# Mutating a minibinder against the ATP synthase epsilon chain

The target was the ATP synthase epsilon chain: MATMQCDVVSVKESIYSGQVTMLIAKGAGGELGILPGHAPLVTLLQPGPIRVQLENGTEEIVYVSGGVLEVQPHVVTVLADTAIRADNLDEAAILEARKNAEQLLANQKSDLDSAAALASLSEISGQLETIRKIKNRAL

The starting minibinder was: DEFEELLRELFKSLGGDPDERDDFEDFADRYKNARRRVRKALKSGDVDGDDFKEAFEAFVELRREVKRAYQ

Structure prediction before any mutation:
């Protein structure tokens, strides 16, 4: 089974490093699946899950707030703005943050406040999507 | 060069105009320099040090600068 080196890093730490059989991420144009041998690619990441599949059939899931995906044939690197393993996301805190952002949008009076609230909701949507991915894994 | 074409697409995705040759060349040079430093740290496993953090922050700052300049 072919593998590639995968590094998921943020400014604070390396979140994941290892050999993987596939990486799935939300790129600027939609969801991407990267296999070993993939042509070179550089793209922006949307807020959401990074899923890496290992040789043993298990899957690691990391939330990223955004960043850059760099692809070479046998190396893939996620340069995340912020990143956290999906298991460490706090769903209750995320749902409260969504409520607060929705209230801000309902009450805001400026384009700047609207842009900040929409950016927060984009991140929150990506975090909730990441939580759904880990909850929907069979066992 | 193939990597430079990828950087044109990245610059464009950030809202930059790759036909602004001086702007793109500055972006590309700074991106390549920061990338080299980050990859060197990844290869050596030295990702807890200040050098790694500074190089990575240069990536983040560069992307933010382009977004601000071109909105």
């Amino acid at each position: 089974m072919a593998t590639m080196q995968c590094d998921v890093v943020s400014v604070k730490e390396s979140i994941y490093s290892g050999q993987v059989t596939m990486l799935i991420a939300k790129g600027a144009g939609g969801e991407l699946g990267i296999l070993p041998g993939h042509a070179p690619l550089v793209t922006l990441l949307q807020p959401g899950p990074i899923r890496v599949q290992l040789e043993n059939g298990t899957e690691e899931i990391v939330y990223v707030s955004g960043g850059v995906l760099e692809v070479q044939p046998h190396v893939v690197t996620v340069l995340a703005d912020t990143a956290i393993r999906a298991d460490n996301l706090d769903e209750a805190a995320i749902l409260e943050a969504r409520k607060n952002a929705e209230q801000l949008l309902a009450n805001q009076k400026s384009d700047l406040d609207s842009a900040a609230a929409l950016a927060s909701l984009s991140e929150i949507s990506g975090q909730l999507e990441t939580i759904r991915k880990i909850k929907n894994r069979a066992l | 060069d193939e990597f430079e074409e990828l950087l044109r697409e990245l610059f464009k995705s950030l809202g930059g105009d790759p036909d602004e040759r001086d702007d793109f060349e500055d972006f590309a040079d700074r991106y390549k320099n920061a990338r080299r430093r980050v990859r060197k740290a990844l290869k050596s496993g030295d990702v807890d040090g200040d050098d790694f953090k500074e190089a990575f922050e240069a990536f983040v700052e560069l992307r933010r600068e382009v977004k601000r300049a071109y909105q």

All structures and binding effects here are computed estimates that would need to be confirmed by experiment.

## 1. L10->M/F52->L

The first variant carried L10->M in binder helix 1 and F52->L in helix 3. Neither original residue had assignable contacts, because the starting design could not be placed reliably on the target. With both mutations introduced, the predicted affinity fell. The variant had no dependable placement either, so contacts offered no explanation, and the starting design remained the current lead.

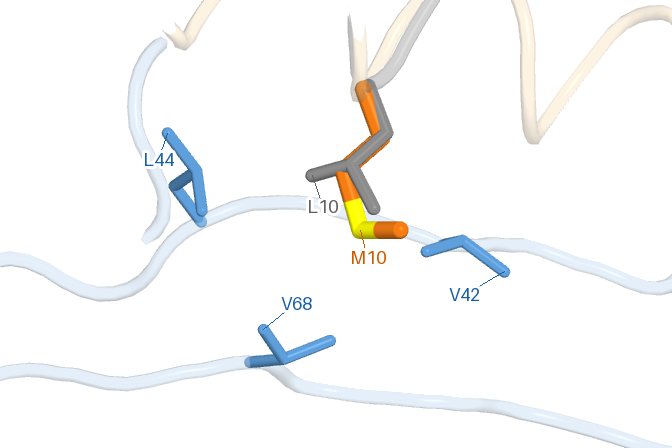
L10->M near target V42, L44 and V68, with the old side chain gray, the new one orange and target residues blue, as in all close-ups. Here and below, any dashes link polar atoms that lie close in one sampled model; the text counts only contacts that most of the models share.

## 2. S13->Q

S13->Q lengthened a polar side chain in helix 1 that had no established partners. In the computational screen, it was predicted to strengthen binding greatly. A well-defined complex emerged, with Q13 packing against target A28, T43 and L44 and hydrogen bonding to T43 and the L44 backbone. Glutamine probably reached strand atoms that were too distant for serine. This variant became the current lead.

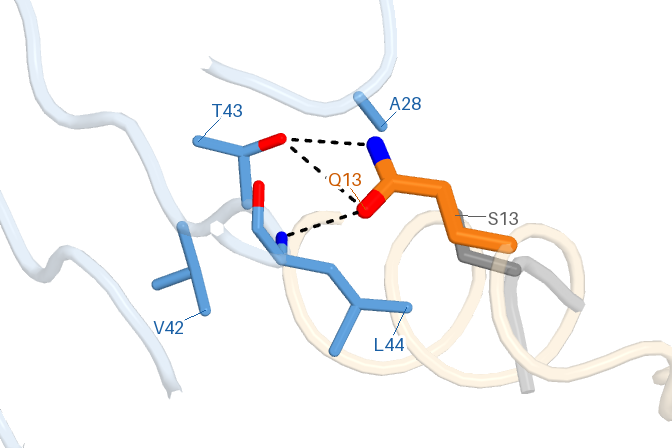
S13->Q with target A28, V42, T43 and L44.

## 3. L10->F

L10->F replaced a leucine that rested on target V42, T43 and L44. Predicted binding afterward was weaker. F10 kept those partners and added V68, while binder L42 reached target D7. However, binder L6 lost target V42, Q13 lost target A28, and Y31 lost its hydrogen bond to target E70. The ring may have been bulky enough to shift the binder, so leucine stayed.

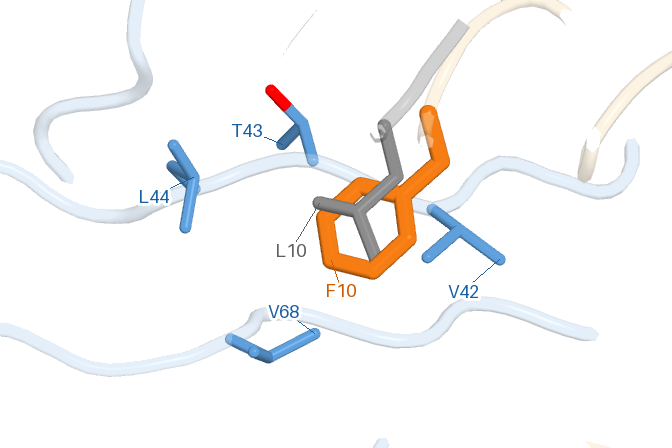
L10->F with target V42, T43, L44 and V68.

## 4. L14->P

Consider L14->P, at a helix 1 residue that packed against target L44. It worsened modelled binding sharply, and the binder no longer docked convincingly. Proline lacks the backbone NH used in helical hydrogen bonding, so it may have distorted the helix beside Q13 as well as removing the leucine contact.

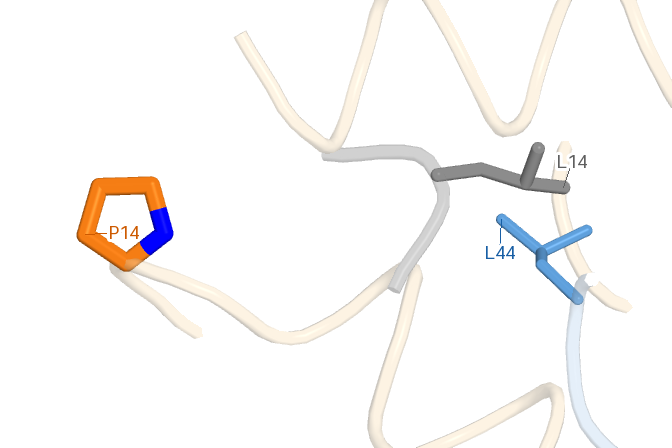
L14->P by target L44, with the variant overlaid on the earlier design's pose.

## 5. L10->A

L10->A shortened the side chain lying over target V42, T43 and L44. In this variant, predicted recognition of the target was far poorer than in the current lead, with no reliable binding mode. A methyl group probably left this patch uncovered. Together with the phenylalanine result, this suggested that position 10 needed a medium-sized hydrophobic residue.

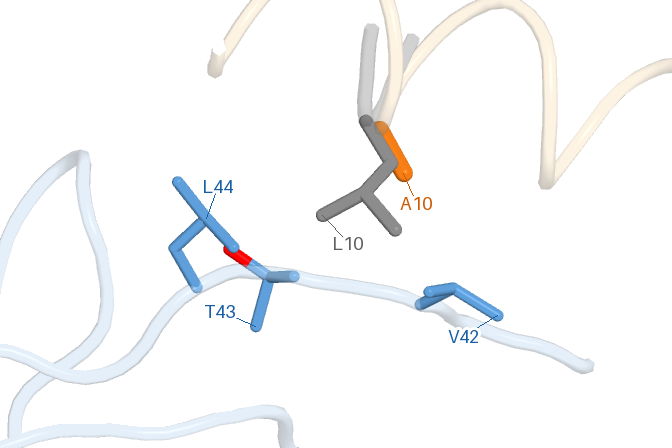
L10->A with target V42, T43 and L44.

## 6. L6->V/F56->Y

L6->V changed a helix 1 residue touching target P40, L41 and V42, and F56->Y changed a helix 3 residue touching target V9, S10, V11, L79 and A80. With both introduced, the computed affinity dropped steeply and the docking became uncertain. Valine has less reach and suits helices less well, while tyrosine brings a hydroxyl to a largely nonpolar patch. Either could have been responsible.

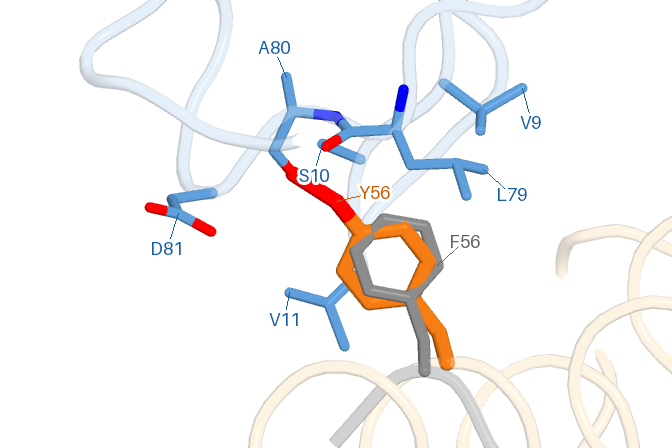
F56->Y with target V9, S10, V11, L79, A80 and D81.

## 7. L14->K/R39->H

L14->K put a charge on the residue contacting target L44. R39->H, in helix 2, replaced a salt bridge partner of target E70 that also hydrogen bonded to target T77. The pair was predicted to weaken binding severely, and no trustworthy complex resulted. Lysine may have suited the leucine surface poorly, and the shorter, mostly neutral histidine could hardly replace arginine, but their effects were not separated.

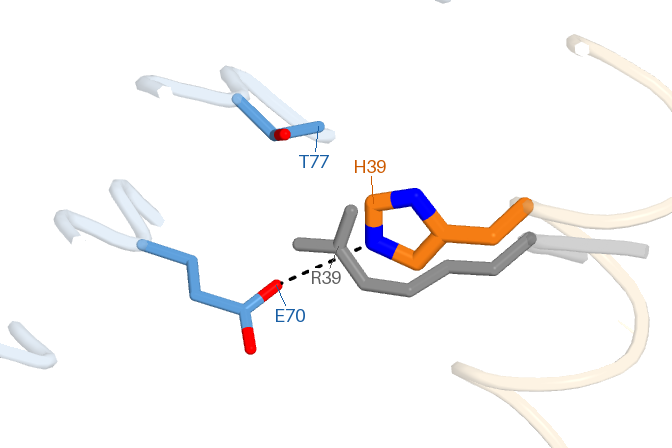
R39->H with target E70 and T77.

## 8. Q13->F

Q13->F substituted an aromatic ring for the amide that hydrogen bonded to target T43 and the L44 backbone. Expected binding was much weaker, and the binder's position could no longer be determined. Phenylalanine's side chain cannot form those bonds, and hydrophobic bulk apparently did not compensate.

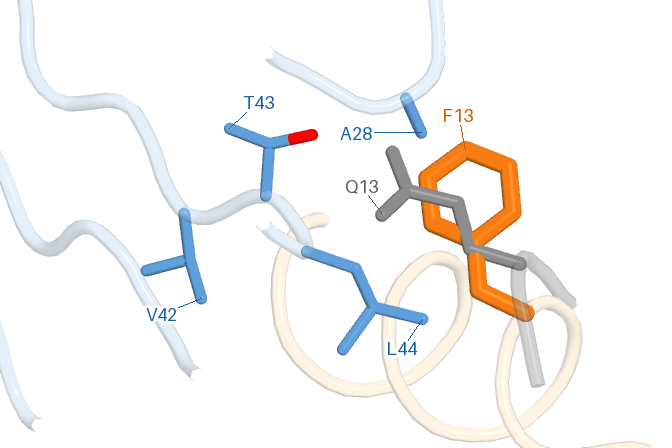
Q13->F with target A28, V42, T43 and L44.

## 9. F56->I

Consider F56->I, which altered the residue spanning target V9, S10, V11, L79 and A80. It left modelled binding about the same. I56 touched only V9, S10 and V11, but binder L10, L42 and V47 picked up target V68, D7 and S14, respectively. These gains may have offset the losses, and an aromatic ring seemed dispensable here. The current lead kept F56.

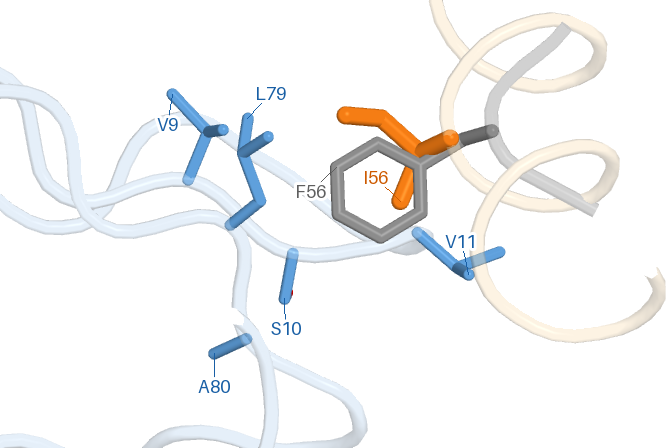
F56->I with target V9, S10, V11, L79 and A80.

## 10. Q13->A

Q13->A trimmed the side chain that met target A28, T43 and L44 to a methyl group. Predicted recognition was far poorer than in the current lead, and the complex lost its definition. Alanine favors helices but cannot reach across to hydrogen bond. The results for serine, phenylalanine and alanine all pointed to a need for both length and polarity.

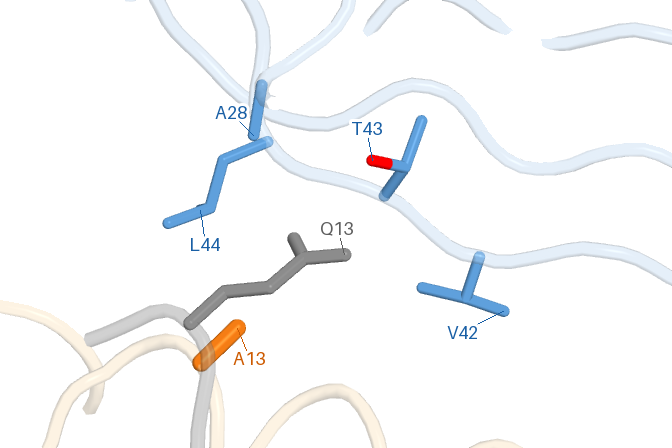
Q13->A with target A28, V42, T43 and L44.

## 11. F52->V

F52->V changed a helix 3 residue that only grazed target S10 and V11. With it introduced, the predicted affinity fell heavily, and no convincing placement remained. Such slight contacts did not explain so large a loss. Possibly the small, beta-branched valine supported the binder's own helix or packing less well than a ring did.

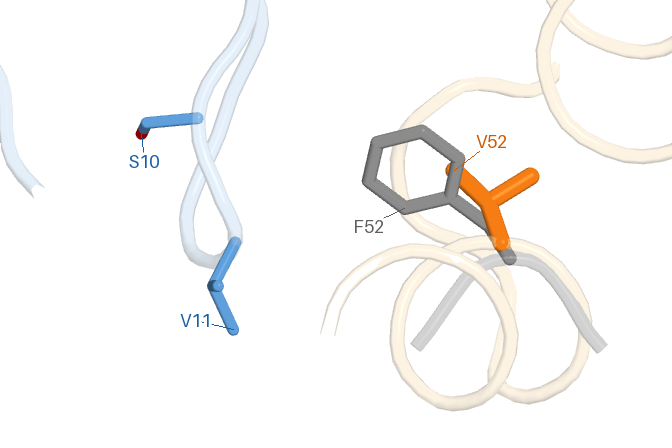
F52->V with target S10 and V11.

## 12. L6->F

L6->F enlarged the residue nestled against target P40, L41 and V42. The screen predicted much weaker binding and gave no dependable pose. Both residues are hydrophobic, so shape was the likely problem: a rigid ring may not have fitted where leucine did.

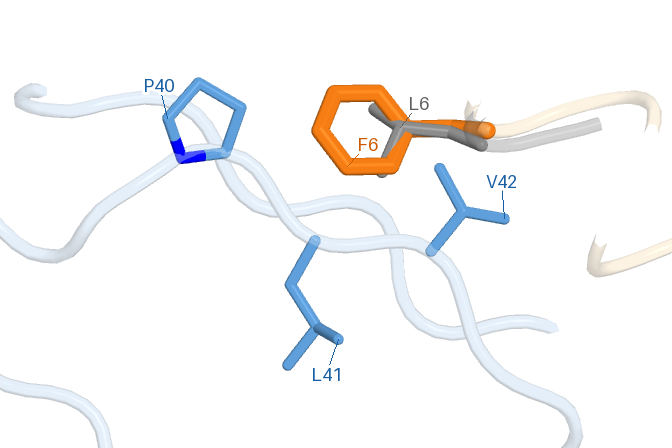
L6->F with target P40, L41 and V42.

## 13. R63->I

R63->I replaced a helix 3 arginine that packed against target G67 and V68 and formed a salt bridge with target D81. Computed binding afterward was weaker. I63 touched only V68, and binder Q13 slipped away from target A28. Isoleucine preserved some nonpolar contact, but losing the charge pair probably mattered more, and arginine was retained.

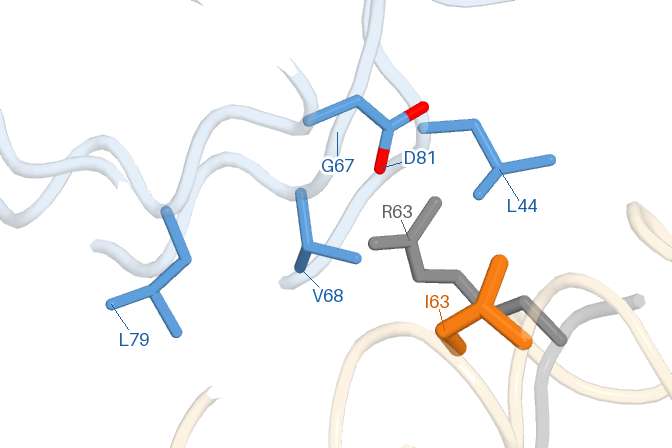
R63->I with target L44, G67, V68, L79 and D81.

## 14. F56->Y/R63->Y

Consider F56->Y/R63->Y, which placed tyrosines at the residue covering target V9, S10, V11, L79 and A80 and at the salt bridge partner of target D81. The combination greatly worsened predicted binding and left the docking unresolved. Loss of the positive charge and burial of a hydroxyl were both plausible causes. F56->Y had now appeared in two poorly ranked variants, but never alone.

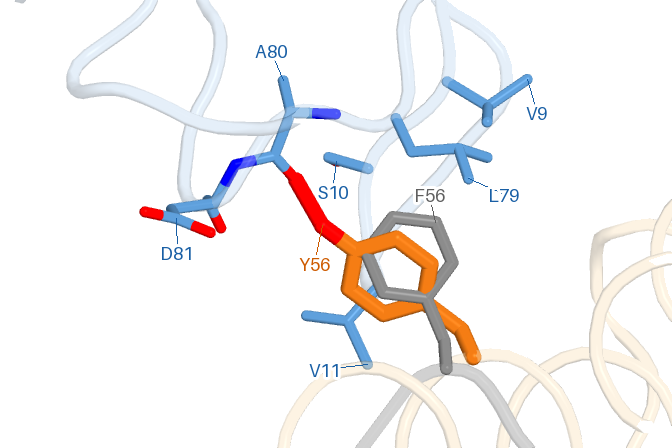
F56->Y with target V9, S10, V11, L79, A80 and D81.

## 15. F52->H

F52->H put a polar ring at the position that lightly brushed target S10 and V11. Modelled recognition was improved over the current lead. H52 hydrogen bonded to the S10 backbone and packed against V11, while binder V47 gained target E13 and S14. Histidine probably succeeded by keeping a flat ring, which valine lacked, and adding a hydrogen bond, which phenylalanine could not. This variant became the current lead.

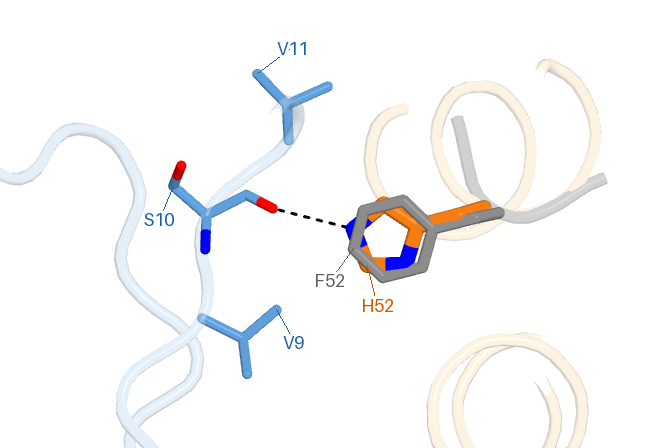
F52->H with target V9, S10 and V11.

## 16. R63->H

R63->H altered the arginine that, in the current lead, touched target V68 and paired with target D81. With it introduced, the expected affinity fell sharply. H63 kept V68 but lost the salt bridge. Binder F59 gained V68, whereas binder L10, V47 and H52 lost target T43, E13 and V11, respectively. Like isoleucine, histidine probably lacked the reach and dependable charge to engage D81.

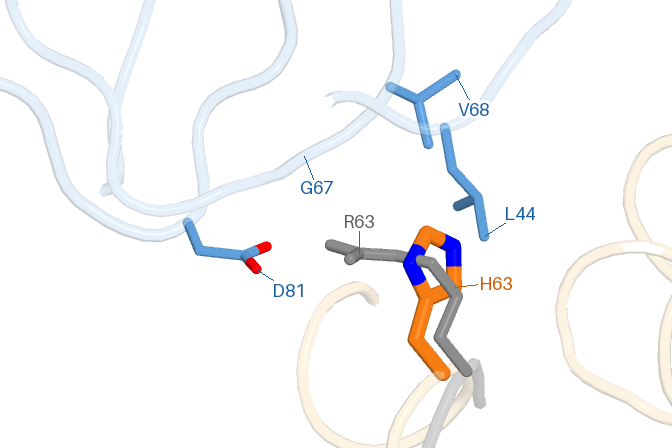
R63->H with target L44, G67, V68 and D81.

## 17. Q13->N/Y31->R

Q13->N shortened the amide bonded to target T43 and L44, and Y31->R replaced a helix 2 tyrosine that packed against and hydrogen bonded to target E70. Together they were predicted to weaken binding greatly, and the binder could not be placed reliably. Asparagine may have fallen short of the strand, and arginine, although complementary in charge to E70, may have fitted poorly. Neither mutation was tested alone.

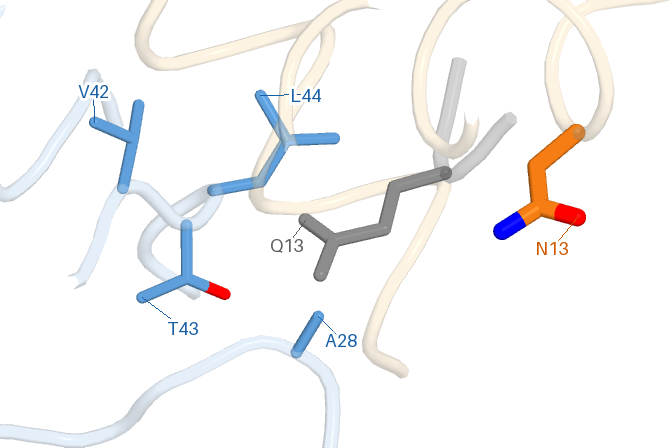
Q13->N by target A28, V42, T43 and L44, with the variant overlaid on the earlier design's pose.

## 18. V47->T/F56->M

V47->T changed a binder loop residue touching target E13 and S14, and F56->M changed the ring over target V9, S10, V11, L79 and A80. Predicted binding afterward was stronger. T47 kept only S14, and M56 kept every partner except A80. Binder L42 gained target D7, H52 traded target V11 for V9, and E57 replaced K53 against V11.

Flexible methionine may have molded better to the patch, and threonine may have suited the polar surroundings, but neither could be credited alone. Both were carried into the current lead.

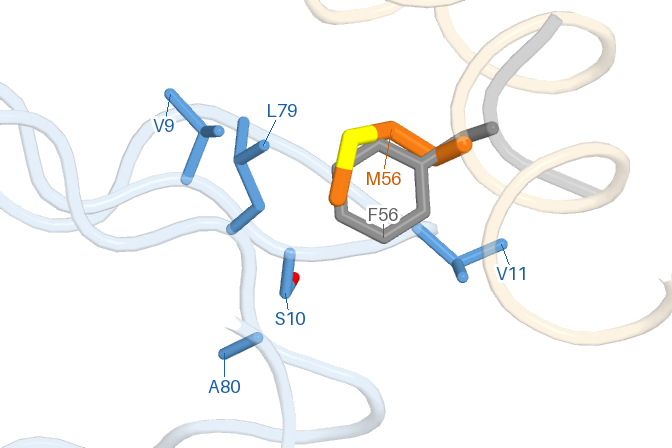
F56->M with target V9, S10, V11, L79 and A80.

## 19. E5->D/S44->A

Consider E5->D in helix 1 and S44->A in helix 2, at binder positions without persistent target contacts. The pair left computed binding essentially unchanged. Neither new residue engaged the target, though binder L42 lost target V9. Conservative changes outside the interface probably had little to act on, and they were not kept.

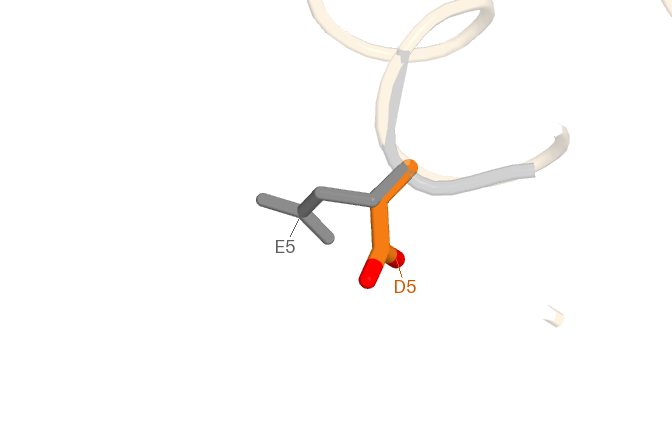
E5->D, with no target residue near enough to be drawn.

## What this target wants from a binder

The best design was variant 18, carrying S13->Q/V47->T/F52->H/F56->M. It had a well-defined modelled interface and was predicted to bind far better than the starting design.

Its sequence was: DEFEELLRELFKQLGGDPDERDDFEDFADRYKNARRRVRKALKSGDTDGDDHKEAMEAFVELRREVKRAYQ

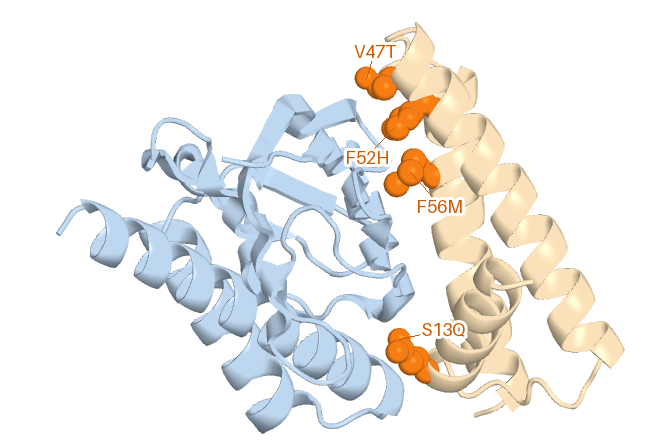
The final complex, with the target pale blue, the binder pale orange and side chains that differ from the start as orange spheres.

In helix 1, the predictions favored leucines at binder positions 6, 10 and 14, covering target P40 through L44 and V68. Beside them, position 13 needed glutamine's long, polar side chain to hydrogen bond to target T43 and the L44 backbone.

In helix 3, they favored histidine at 52, bonded to the target S10 backbone, and a hydrophobic residue at 56 over target V9 through V11. Phenylalanine and isoleucine performed similarly there, and methionine did better when accompanied by T47. Arginine was preferred at 63, opposite target D81. In helix 2, Y31 and R35 engaged target E70 in the final model, although their individual contributions were not tested.

The predictions argued against phenylalanine at 6, 10 or 13, alanine at 10 or 13, proline at 14, valine at 52, and loss of the positive charge at 63. Overall, they favored hydrophobic side chains of well-matched size, flanked by polar groups able to reach the target's backbone and acidic residues.